# Fitting an antibody Fv to ribosomal protein uL23

The site on large ribosomal subunit protein uL23, from Candidatus Magasanikbacteria, posed a problem of mixed chemistry. Its helices set acidic and basic side chains beside hydrophobic ones, and its loops exposed backbone groups that could take hydrogen bonds. A binder had to cover the greasy parts without leaving the polar ones buried and unpaired.

Target sequence: MNSNAHRVLQHPLVSEKAAVAEANSVYTFVINRKASKDAVRQAIKDIYGVSPDRVRMINVEGKKARHGRSLGRRGDWRKALVTLPKGQTISAHEGV

Starting Fv, heavy chain (HC) and light chain (LC): VH: QVQLQQSGPELVRPGVSVKISCKGSGYDITDHNLHWVKQSHAKSLEWIGVFQEYFGFTNYNQKFKGRATMTVDKSSSTAYMELARLTSEDSAIYYCARFGISKGSGNGFDYWGQGTSVTVSS VL: DIVLTQSPASLAVSLGQRATISCRASESLNTDEGSELNWFQQKPGQPPKLLISAASNLASGVPARFIGSGSGTDFSLNIHPVEEDDTAMYFCQQTKKLPYTFGGGTKLEIK

Co-folded model of the target and the binder:
């Protein structure tokens, strides 16, 4: 396992919206908050052997802590939308 | 120093299986995906497949699917490729190769095993 | 599957001159970061050795006289000046899509 790849790509995002996107060759992953687009692209290549056509990054605001242990919006996270070339699939079902 | 050491030559009859080993040293074999490549006598190279243990990912070239099985034994740092129902067309040199990430923008098979010759006698 | 067509199949070049090997892909190898084409050198009895990745990036320890170029579907490897140690088989490879595929090889000889 490339240690950098699993620090970048944490797990596939499982949702109805993500499943619908897979029909259009778009695969959604929860990623390390500090990961760059280039790091995500490289991790996909390392793990699945496929070069994405496109990678989009989305910051997702986490729920604020009610007691405000200051300020951390614990659980801010990022996701990546990875578009693969025609005919390539990397769904979690293929690996699980 | 990274090395991939493959098992020795195999001479087998048609219809049997062969299991080739590839021992990695100088790195953690689970940190890189490992690929298998066939080189026939006619100077052609064919990709057999890739194994990635951490994410549970495998992908086989359709030509070998159902006959080739790739595994990794983490405790011995050894990868295996078993090819079943051999015919004379399977006579070839088989390589394991590590997929590396080069500094900068390059990707490629940066380390290869020495190759394992398989001869299927008719 | 992406088909890679190399030409010529063999090539004889005088010492010190330029050798040019081409590789044509059946579909574009471009991504938003570049082209997913590699070049390998293989001498008899040895595994392939990576020369060039991403169409033009020189692999570690490879002399600068190896120059990869091209994008899309058309790629070339130039060797200038050619040295005696360059006698080998040369292969292109695409890594954009599974299954990975290789060109049919070009034999380079020094005449």
């Amino acid at each position: 396992m490339n240690s950098n790849a699993h620090r970048v790509l944490q797990h596939p995002l499982v949702s109805e919206k993500a499943a619908v996107a897979e029909a259009n060759s778009v695969y959604t992953f929860v990623i390390n908050r500090k990961a760059s687009k280039d790091a995500v692209r490289q991790a996909i290549k390392d793990i699945y052997g496929v070069s994405p056509d496109r990678v989009r990054m989305i910051n997702v605001e986490g729920k604020k802590a009610r007691h405000g242990r200051s300020l951390g919006r614990r659980g801010d996270w990022r996701k990546a939308l990875v578009t693969l070339p025609k005919g390539q699939t990397i769904s979690a079902h293929e690996g699980v | 120093q990274v090395q991939l050491q493959q098992s020795g030559p195999e001479l087998v009859r048609p219809g049997v299986s062969v299991k080739i080993s590839c021992k990695g040293s100088g790195y953690d074999i689970t940190d890189h995906n490992l690929h298998w490549v066939k080189q026939s006598h006619a100077k052609s190279l064919e990709w057999i497949g890739v194994f990635q243990e951490y994410f549970g990912f495998t992908n086989y070239n359709q030509k070998f699917k159902g006959r080739a099985t790739m595994t990794v034994d983490k405790s011995s740092s050894t990868a295996y490729m078993e090819l079943a129902r051999l015919t004379s067309e399977d006579s070839a040199i088989y390589y394991c190769a590590r997929f590396g990430i080069s500094k900068g923008s390059g990707n490629g098979f940066d380390y290869w095993g020495q190759g394992t010759s398989v001869t299927v006698s008719s | 599957d992406i088909v890679l067509t190399q030409s010529p199949a063999s090539l004889a070049v005088s010492l010190g001159q330029r050798a040019t090997i081409s590789c044509r892909a059946s579909e574009s190898l471009n991504t938003d970061e570049g082209s997913e084409l590699n070049w390998f050198q293989q001498k008899p009895g040895q595994p392939p050795k990576l020369l060039i990745s991403a169409a033009s990036n020189l692999a570690s320890g490879v002399p600068a006289r190896f120059i990869g170029s091209g994008s899309g579907t058309d790629f070339s490897l130039n060797i200038h000046p050619v040295e005696e140690d360059d006698t080998a088989m040369y292969f292109c490879q695409q890594t954009k899509k599974l299954p990975y595929t290789f060109g049919g090889g070009t034999k380079l000889e020094i005449k």

All structures and binding outcomes here were computational predictions, and none was measured. Numbering is sequential along each chain, and residues without an HC or LC label belong to the target. Each design was built on the best one so far, the baseline, and compared with it.

## HC Thr30Glu

Predicted affinity was essentially unchanged by HC Thr30Glu, so the starting design remained the baseline. The threonine in CDR-H1 had only grazed Met1 and Asn2, and glutamate found no lasting partner. Neighbouring HC Asp31 lost its backbone hydrogen bond to Asn2, which suggested that this contact contributed little.

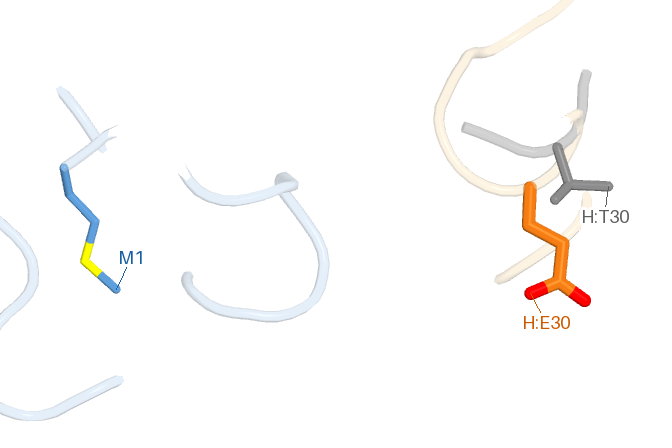
HC Thr30Glu near Met1, with the old side chain gray, the new one orange and target residues blue. In every panel, a dashed line is a polar contact in that particular model; the text counts only contacts that most of the models share.

## HC Phe57Tyr + HC Asn107Gln + LC Thr95Val

This design was expected to bind about as well as the baseline and was not kept. HC Tyr57 in CDR-H2 lay against Tyr48 as phenylalanine had. HC Gln107 in CDR-H3 preserved the hydrogen bond to Gln42 and added packing on Lys45. In CDR-L3, LC Val95 retained the backbone bond to Lys45 but lacked the hydroxyl for threonine's side-chain bond. Small gains and losses may have cancelled.

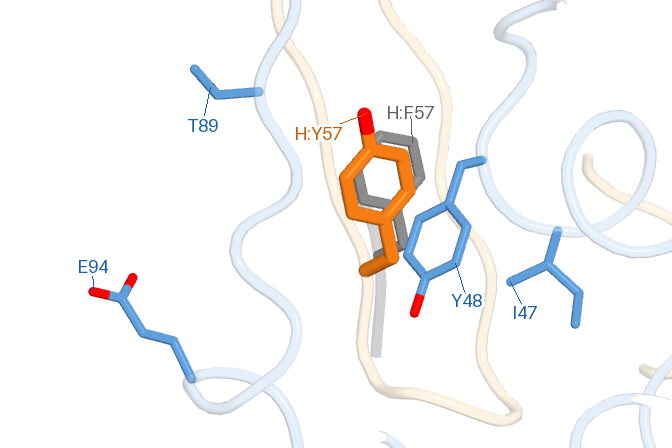
HC Phe57Tyr with Ile47, Tyr48, Thr89 and Glu94.

## HC Asp31Glu + HC Glu53Gln + LC Lys96Met

The trio was predicted to bind worse and was dropped. In the baseline, HC Asp31 bonded backbone to backbone with Met1 and Asn2, while HC Glu53 had no stable contact. LC Lys96 paired with the Ser51 backbone and rested on Pro85. Backbone bonds can survive a side-chain swap, so these contacts offered no clear explanation, and the variant yielded no reliable complex to inspect.

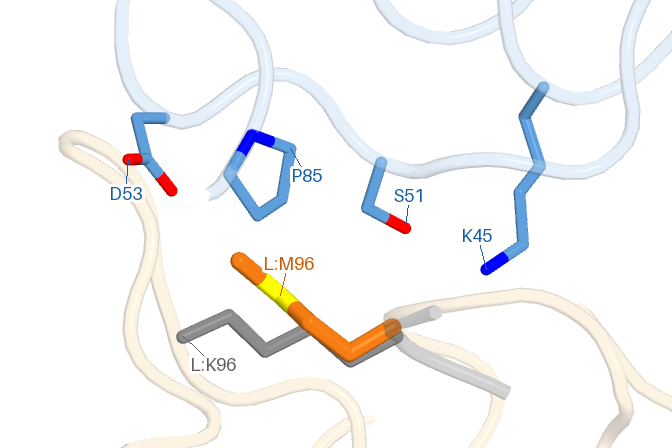
LC Lys96Met with Lys45, Ser51, Asp53 and Pro85.

## LC Glu36His

With LC Glu36His, predicted affinity was higher, and this became the baseline. The glutamate in CDR-L1 had formed a salt bridge with Lys45 and a hydrogen bond with Ser51. Histidine hydrogen-bonded to both, and the Fv shifted on the target. HC Phe55 gained packing on Leu9 and His11, and HC Asn33 bonded to the Ile47 backbone, while LC Lys96 left Pro85 and LC Lys97 lost its bond to Lys86.

Giving up a salt bridge can pay, because charged groups are costly to strip of water. Here the imidazole probably satisfied the same partners while allowing a better overall fit.

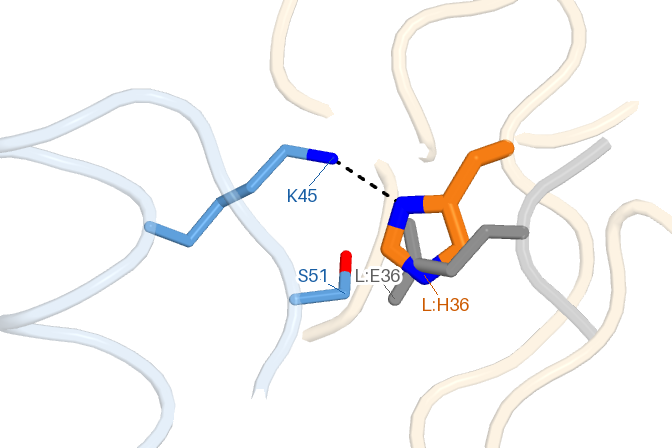
LC Glu36His with Lys45 and Ser51.

## HC Phe55Leu + HC Phe57Leu + HC Asn107Ser

These mutations gave a design expected to be a much weaker binder, and it was discarded. HC Phe55 had covered Leu9, His11, Pro12, Ile47 and Tyr48, with HC Phe57 against Tyr48 and Ile90. HC Asn107 had hydrogen-bonded to Gln42 and Asp46. No dependable pose emerged. Shrinking all three side chains plausibly cost both hydrophobic coverage and polar reach, though their shares could not be separated.

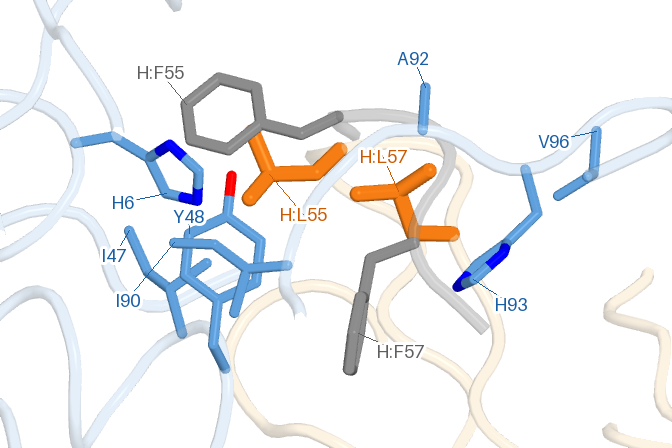
HC Phe55Leu + HC Phe57Leu laid onto the baseline pose, with His6, Ile47, Tyr48 and Ile90 among the residues shown.

## HC Gly104Arg + LC His36Asn + LC Lys97Gln

By the score, this combination was far inferior, leaving the baseline in place. HC Gly104 had bonded to Gln42 through its backbone, LC His36 had bridged Lys45 and Ser51, and LC Lys97 had lain along Pro85 and Gln88. The variant could not be placed with confidence. Arginine may have crowded CDR-H3, or asparagine may have fallen short of histidine's partners.

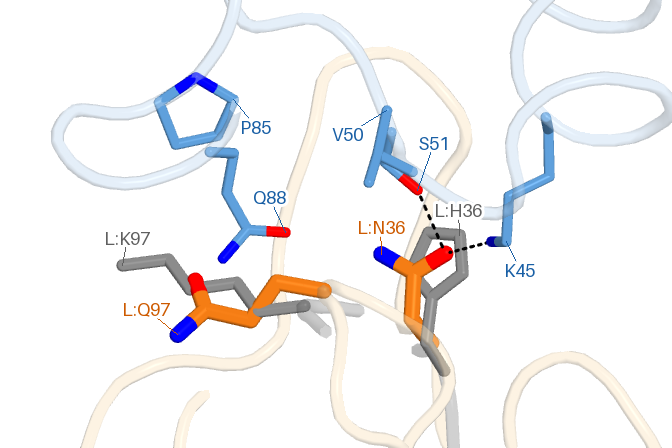
LC Lys97Gln + LC His36Asn with Lys45, Val50, Ser51, Pro85 and Gln88.

## HC Thr30Tyr + HC Asn59Gln + HC Ile101Ser

Predicted affinity was much lower for this set, which had no trustworthy pose and was rejected. HC Thr30 had lacked a steady contact and HC Asn59 had merely brushed Thr89, whereas HC Ile101 in CDR-H3 had packed against Asp46. Losing the isoleucine's bulk was a reasonable suspect, but it was never tested alone.

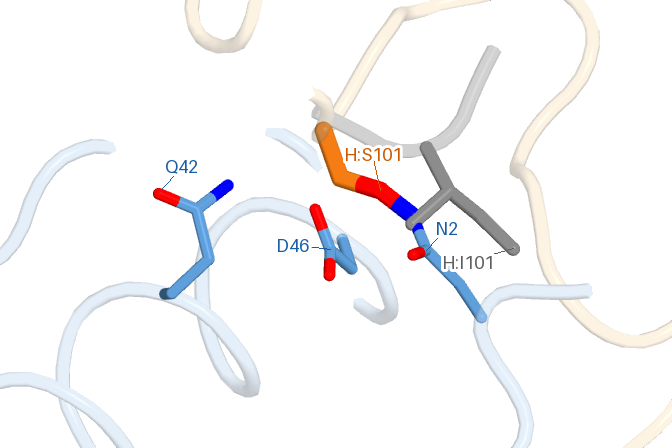
HC Ile101Ser with Asn2, Gln42 and Asp46.

## LC Leu98Asn

LC Leu98Asn alone was predicted to bind far worse and was not retained. The leucine in CDR-L3 had packed against Val50 while its backbone bonded to Gln88. Asparagine is similar in size but polar, and it gave no credible complex. The likely problem was an amide that preferred water occupying a spot suited to hydrocarbon.

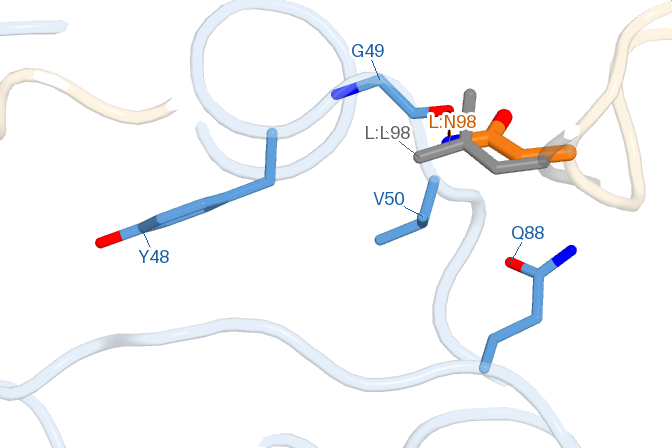
LC Leu98Asn with Tyr48, Gly49, Val50 and Gln88.

## HC Gly104Val

HC Gly104Val was expected to make a weaker binder, so glycine stayed. Its backbone had hydrogen-bonded to Gln42, and the valine variant's pose was uncertain. Glycine permits tight turns and close approaches that larger residues resist, an explanation that would also fit the earlier arginine design.

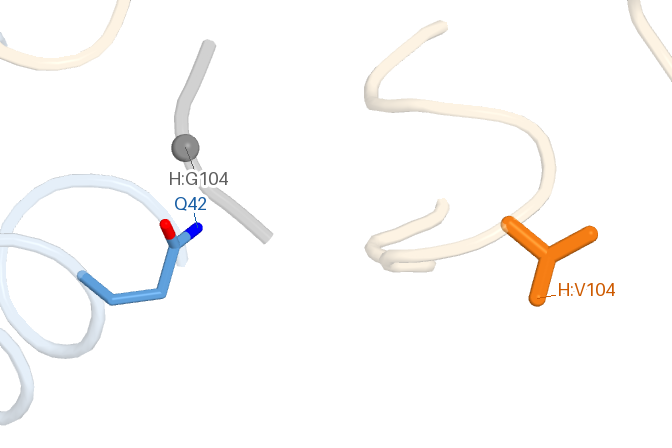
HC Gly104Val laid onto the baseline pose beside Gln42.

## HC Asp31Glu + HC His32Ile + LC Leu98Pro

This design was far inferior by the score and went no further. HC Asp31 had packed on Met1, which HC His32 scarcely reached. LC Leu98 had provided the Val50 packing and the backbone bond to Gln88. Proline lacks a backbone NH and restricts loop shape, so it may have disturbed that arrangement. With two other mutations and no reliable pose, this remained a guess.

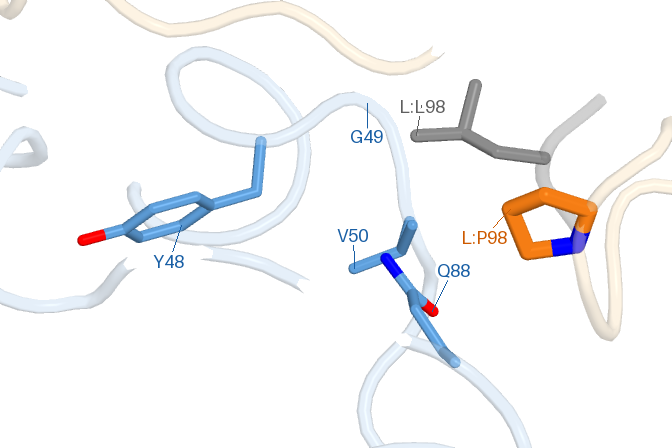
LC Leu98Pro with Tyr48, Gly49, Val50 and Gln88.

## HC Asn33Ser + LC Thr95Asp + LC Lys96Tyr

Together these were predicted to bind better, and all three entered the baseline. LC Asp95 replaced threonine's hydrogen bonds to Lys45 with a salt bridge and bonded to Ser51 through its backbone. LC Lys96 had been only loosely engaged, but tyrosine paired with the Ser51 backbone, hydrogen-bonded to Asp53 and packed on Asp53 and Pro85. HC Ser33 bonded to the backbone of Asp46, where asparagine had reached that of Ile47.

The pose shifted again, bringing HC Phe99 onto Asp46 and LC Thr31 onto Ser51 and Pro52, while HC Phe55 left His11 and Pro12. A countercharge for the lysine and a ring against the proline both made chemical sense, but no mutation could be credited individually.

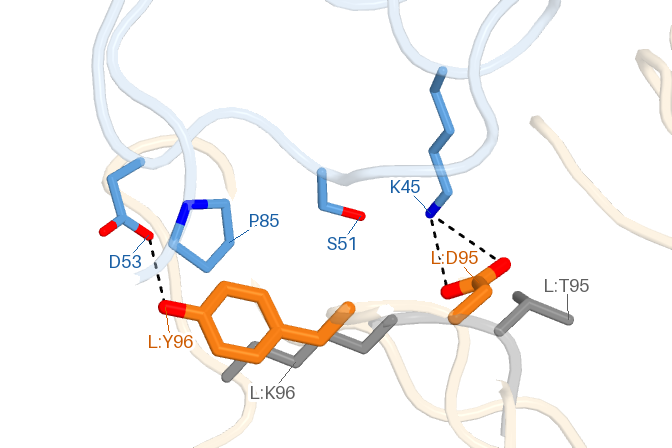
LC Thr95Asp + LC Lys96Tyr with Lys45, Ser51, Asp53 and Pro85.

## HC Phe57Val + LC Leu98Val + LC Tyr100Trp

The result was superior by the score and became the next baseline. HC Val57 touched Ile47 as well as Tyr48. LC Val98 gave up Val50 but stayed against Gly49 and kept the backbone bond to Gln88. LC Trp100 preserved tyrosine's packing and hydrogen bond at Gly49 and extended onto Lys45, whose long aliphatic stem suits a broad ring.

Elsewhere, HC Ser33 and HC Gln52 engaged Asp46 more closely, and HC Phe55 reached Ala5. Two smaller side chains and one larger one may have let the surfaces settle together as a group.

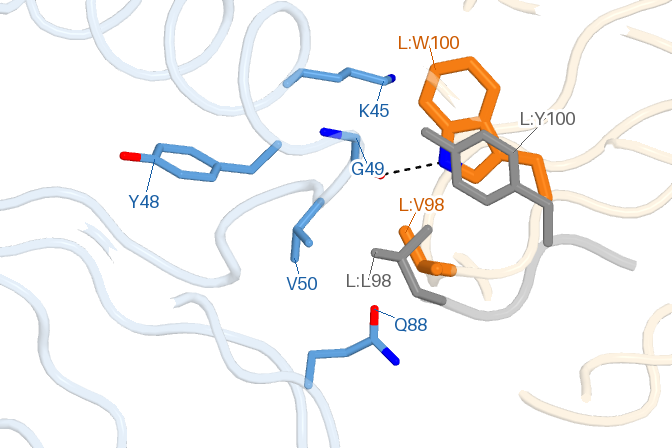
LC Leu98Val + LC Tyr100Trp with Lys45, Tyr48, Gly49, Val50 and Gln88.

## HC Tyr54Trp + HC Phe55Leu + HC Val57Phe

Predicted affinity was far lower with these CDR-H2 mutations, and none was kept. HC Trp54 spread from His6 onto Leu9 and Ile47, and HC Phe57 touched the same residues as valine. HC Leu55, however, lost phenylalanine's contacts with Ala5, His6 and Ile47 and met only Tyr48. The tryptophan's extra coverage apparently could not make up for the rest of the rearrangement.

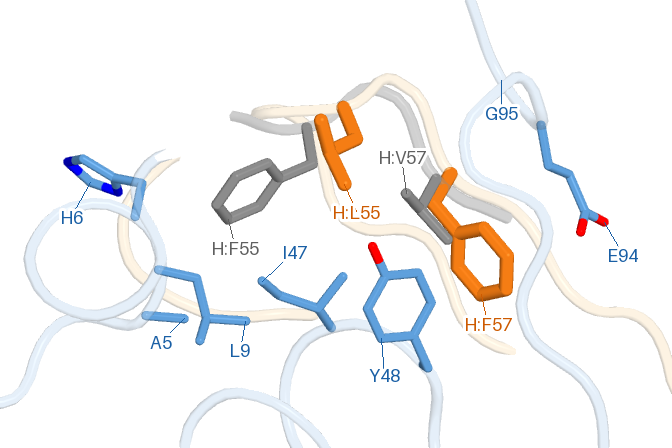
HC Phe55Leu + HC Val57Phe with Ala5, His6, Leu9, Ile47 and Tyr48 among the residues shown.

## HC His32Asn + HC Val57Met + LC Asp95Glu

This variant was expected to be a weaker binder, so the baseline held. HC Asn32 stayed as marginal to Asp46 as histidine had been, and LC Glu95 reproduced aspartate's contacts, including the Lys45 salt bridge. HC Met57 kept Tyr48 but traded Ile47 for Ser91. That trade, or the flexibility of two longer side chains, may have outweighed a regained bond between HC Asn107 and Gln42.

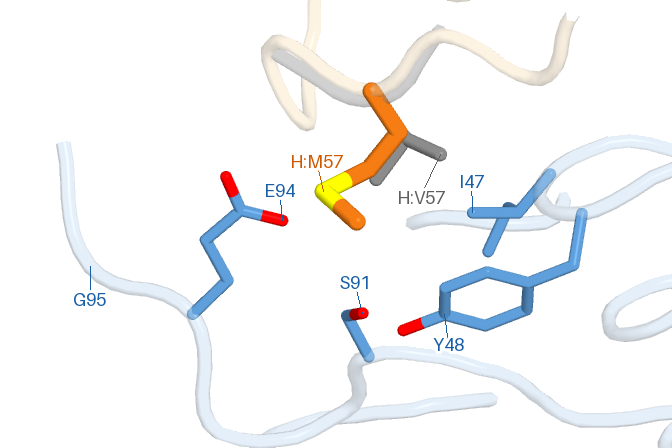
HC Val57Met with Ile47, Tyr48, Ser91, Glu94 and Gly95.

## HC Thr30His + HC Thr58Trp + LC Asp32Gln

The design was predicted to bind much worse and was set aside. HC His30 remained peripheral at His6, and HC Trp58 gained packing on Glu94. LC Asp32 in CDR-L1 had held a salt bridge to Arg41 and a backbone pairing with Asp53, and neutral glutamine lost both. HC Ser33 and HC Gln52 also lost hydrogen bonds to Asp46. New packing at the rim seemed a poor exchange for these polar anchors.

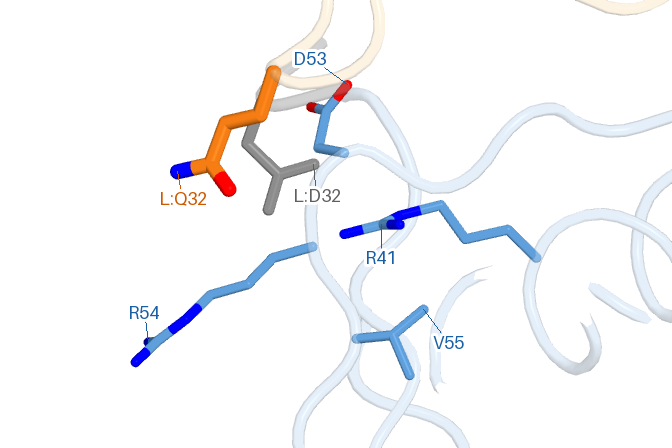
LC Asp32Gln with Arg41, Asp53, Arg54 and Val55.

## HC Asp31Asn + LC Asp95Tyr + LC Val98Lys

These mutations were far inferior by the score and were not adopted. HC Asn31 bonded to Asn4 in place of aspartate's partner, His6. LC Tyr95 still packed on Lys45 but could not form the salt bridge, and LC Lys98 moved from Gly49 to Val50 and bonded to the Thr89 backbone.

LC Glu33 switched its salt bridge from Arg41 to Lys45, and the bonds from LC His36 to Lys45 and HC Gln52 to Asp46 disappeared. Removing two acids and adding a base probably upset the charge pairing around Arg41 and Lys45.

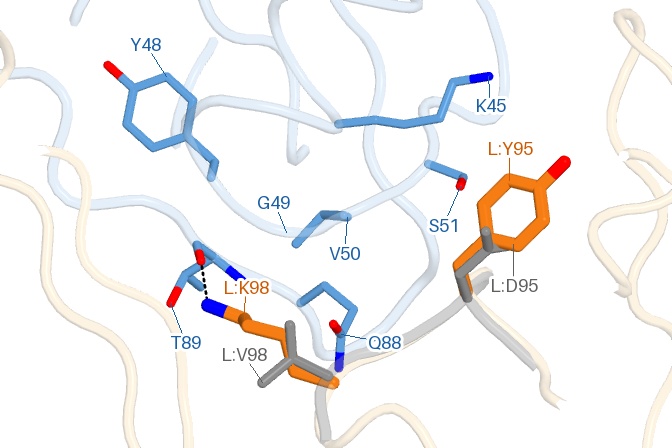
LC Val98Lys + LC Asp95Tyr with Lys45, Gly49, Val50, Ser51, Gln88 and Thr89 among the residues shown.

## HC Phe55Asp

HC Phe55Asp was expected to be a far weaker binder, and phenylalanine stayed. The ring had packed on Ala5, His6 and Ile47, whereas aspartate only skimmed Ile47 and Tyr48. HC Tyr54 moved onto Ile47, but HC Asp31, HC Val57 and HC Phe99 each lost packing. A short, charged side chain was evidently ill suited to this largely hydrophobic patch. The two unfavorable leucine designs hinted that the ring's size and shape mattered too.

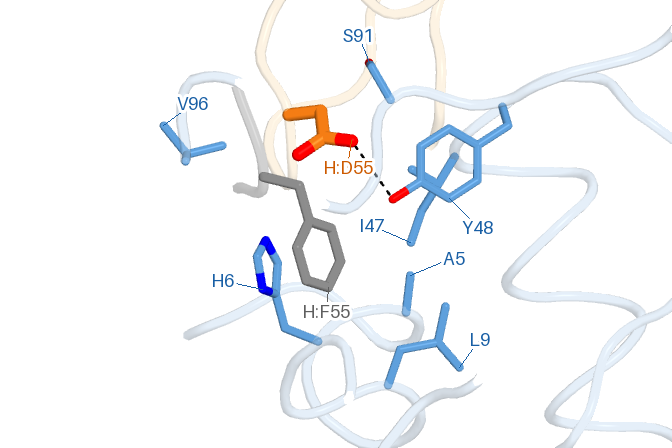
HC Phe55Asp with Ala5, His6, Leu9, Ile47 and Tyr48 among the residues shown.

## The best design and what the target favored

The best design carried HC Asn33Ser + HC Phe57Val + LC Glu36His + LC Thr95Asp + LC Lys96Tyr + LC Leu98Val + LC Tyr100Trp. It was predicted to bind far better than the start, although its modelled interface was only moderately confident.

Final sequence: VH: QVQLQQSGPELVRPGVSVKISCKGSGYDITDHSLHWVKQSHAKSLEWIGVFQEYFGVTNYNQKFKGRATMTVDKSSSTAYMELARLTSEDSAIYYCARFGISKGSGNGFDYWGQGTSVTVSS VL: DIVLTQSPASLAVSLGQRATISCRASESLNTDEGSHLNWFQQKPGQPPKLLISAASNLASGVPARFIGSGSGTDFSLNIHPVEEDDTAMYFCQQDYKVPWTFGGGTKLEIK

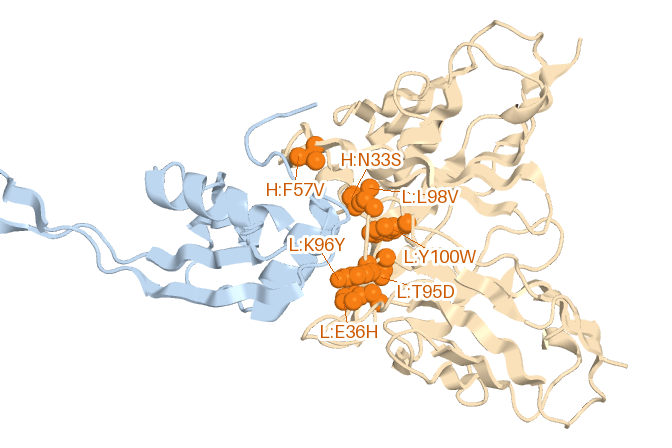
The whole final complex, with the target pale blue, the binder pale orange and the side chains that differ from the start as orange spheres.

On the heavy chain, the predictions favored an aromatic ring at HC 55 over Ala5, His6 and Ile47, and a small nonpolar side chain at LC 98 mattered on the light chain, where valine lay against Gly49. Single mutations to polar residues at either position sharply lowered predicted affinity. Compact HC Val57 fitted Ile47 and Tyr48, and HC Ser33 and HC Gln52 supplied hydrogen bonds to Asp46.

The basic residues were best served by acids at LC 32 and LC 33 for Arg41, and by LC Asp95, LC His36 and LC Trp100 surrounding Lys45. LC Tyr96 linked Ser51, Asp53 and Pro85. Apart from the histidine, these preferences rested on contacts and grouped mutations, so they were less certain.

The predictions argued against polar groups on the hydrophobic contacts, a larger residue in place of HC Gly104, and removing the acids at LC 32 or LC 95. They also warned against adding acid wherever a lysine was near, since histidine was favored over glutamate at LC 36.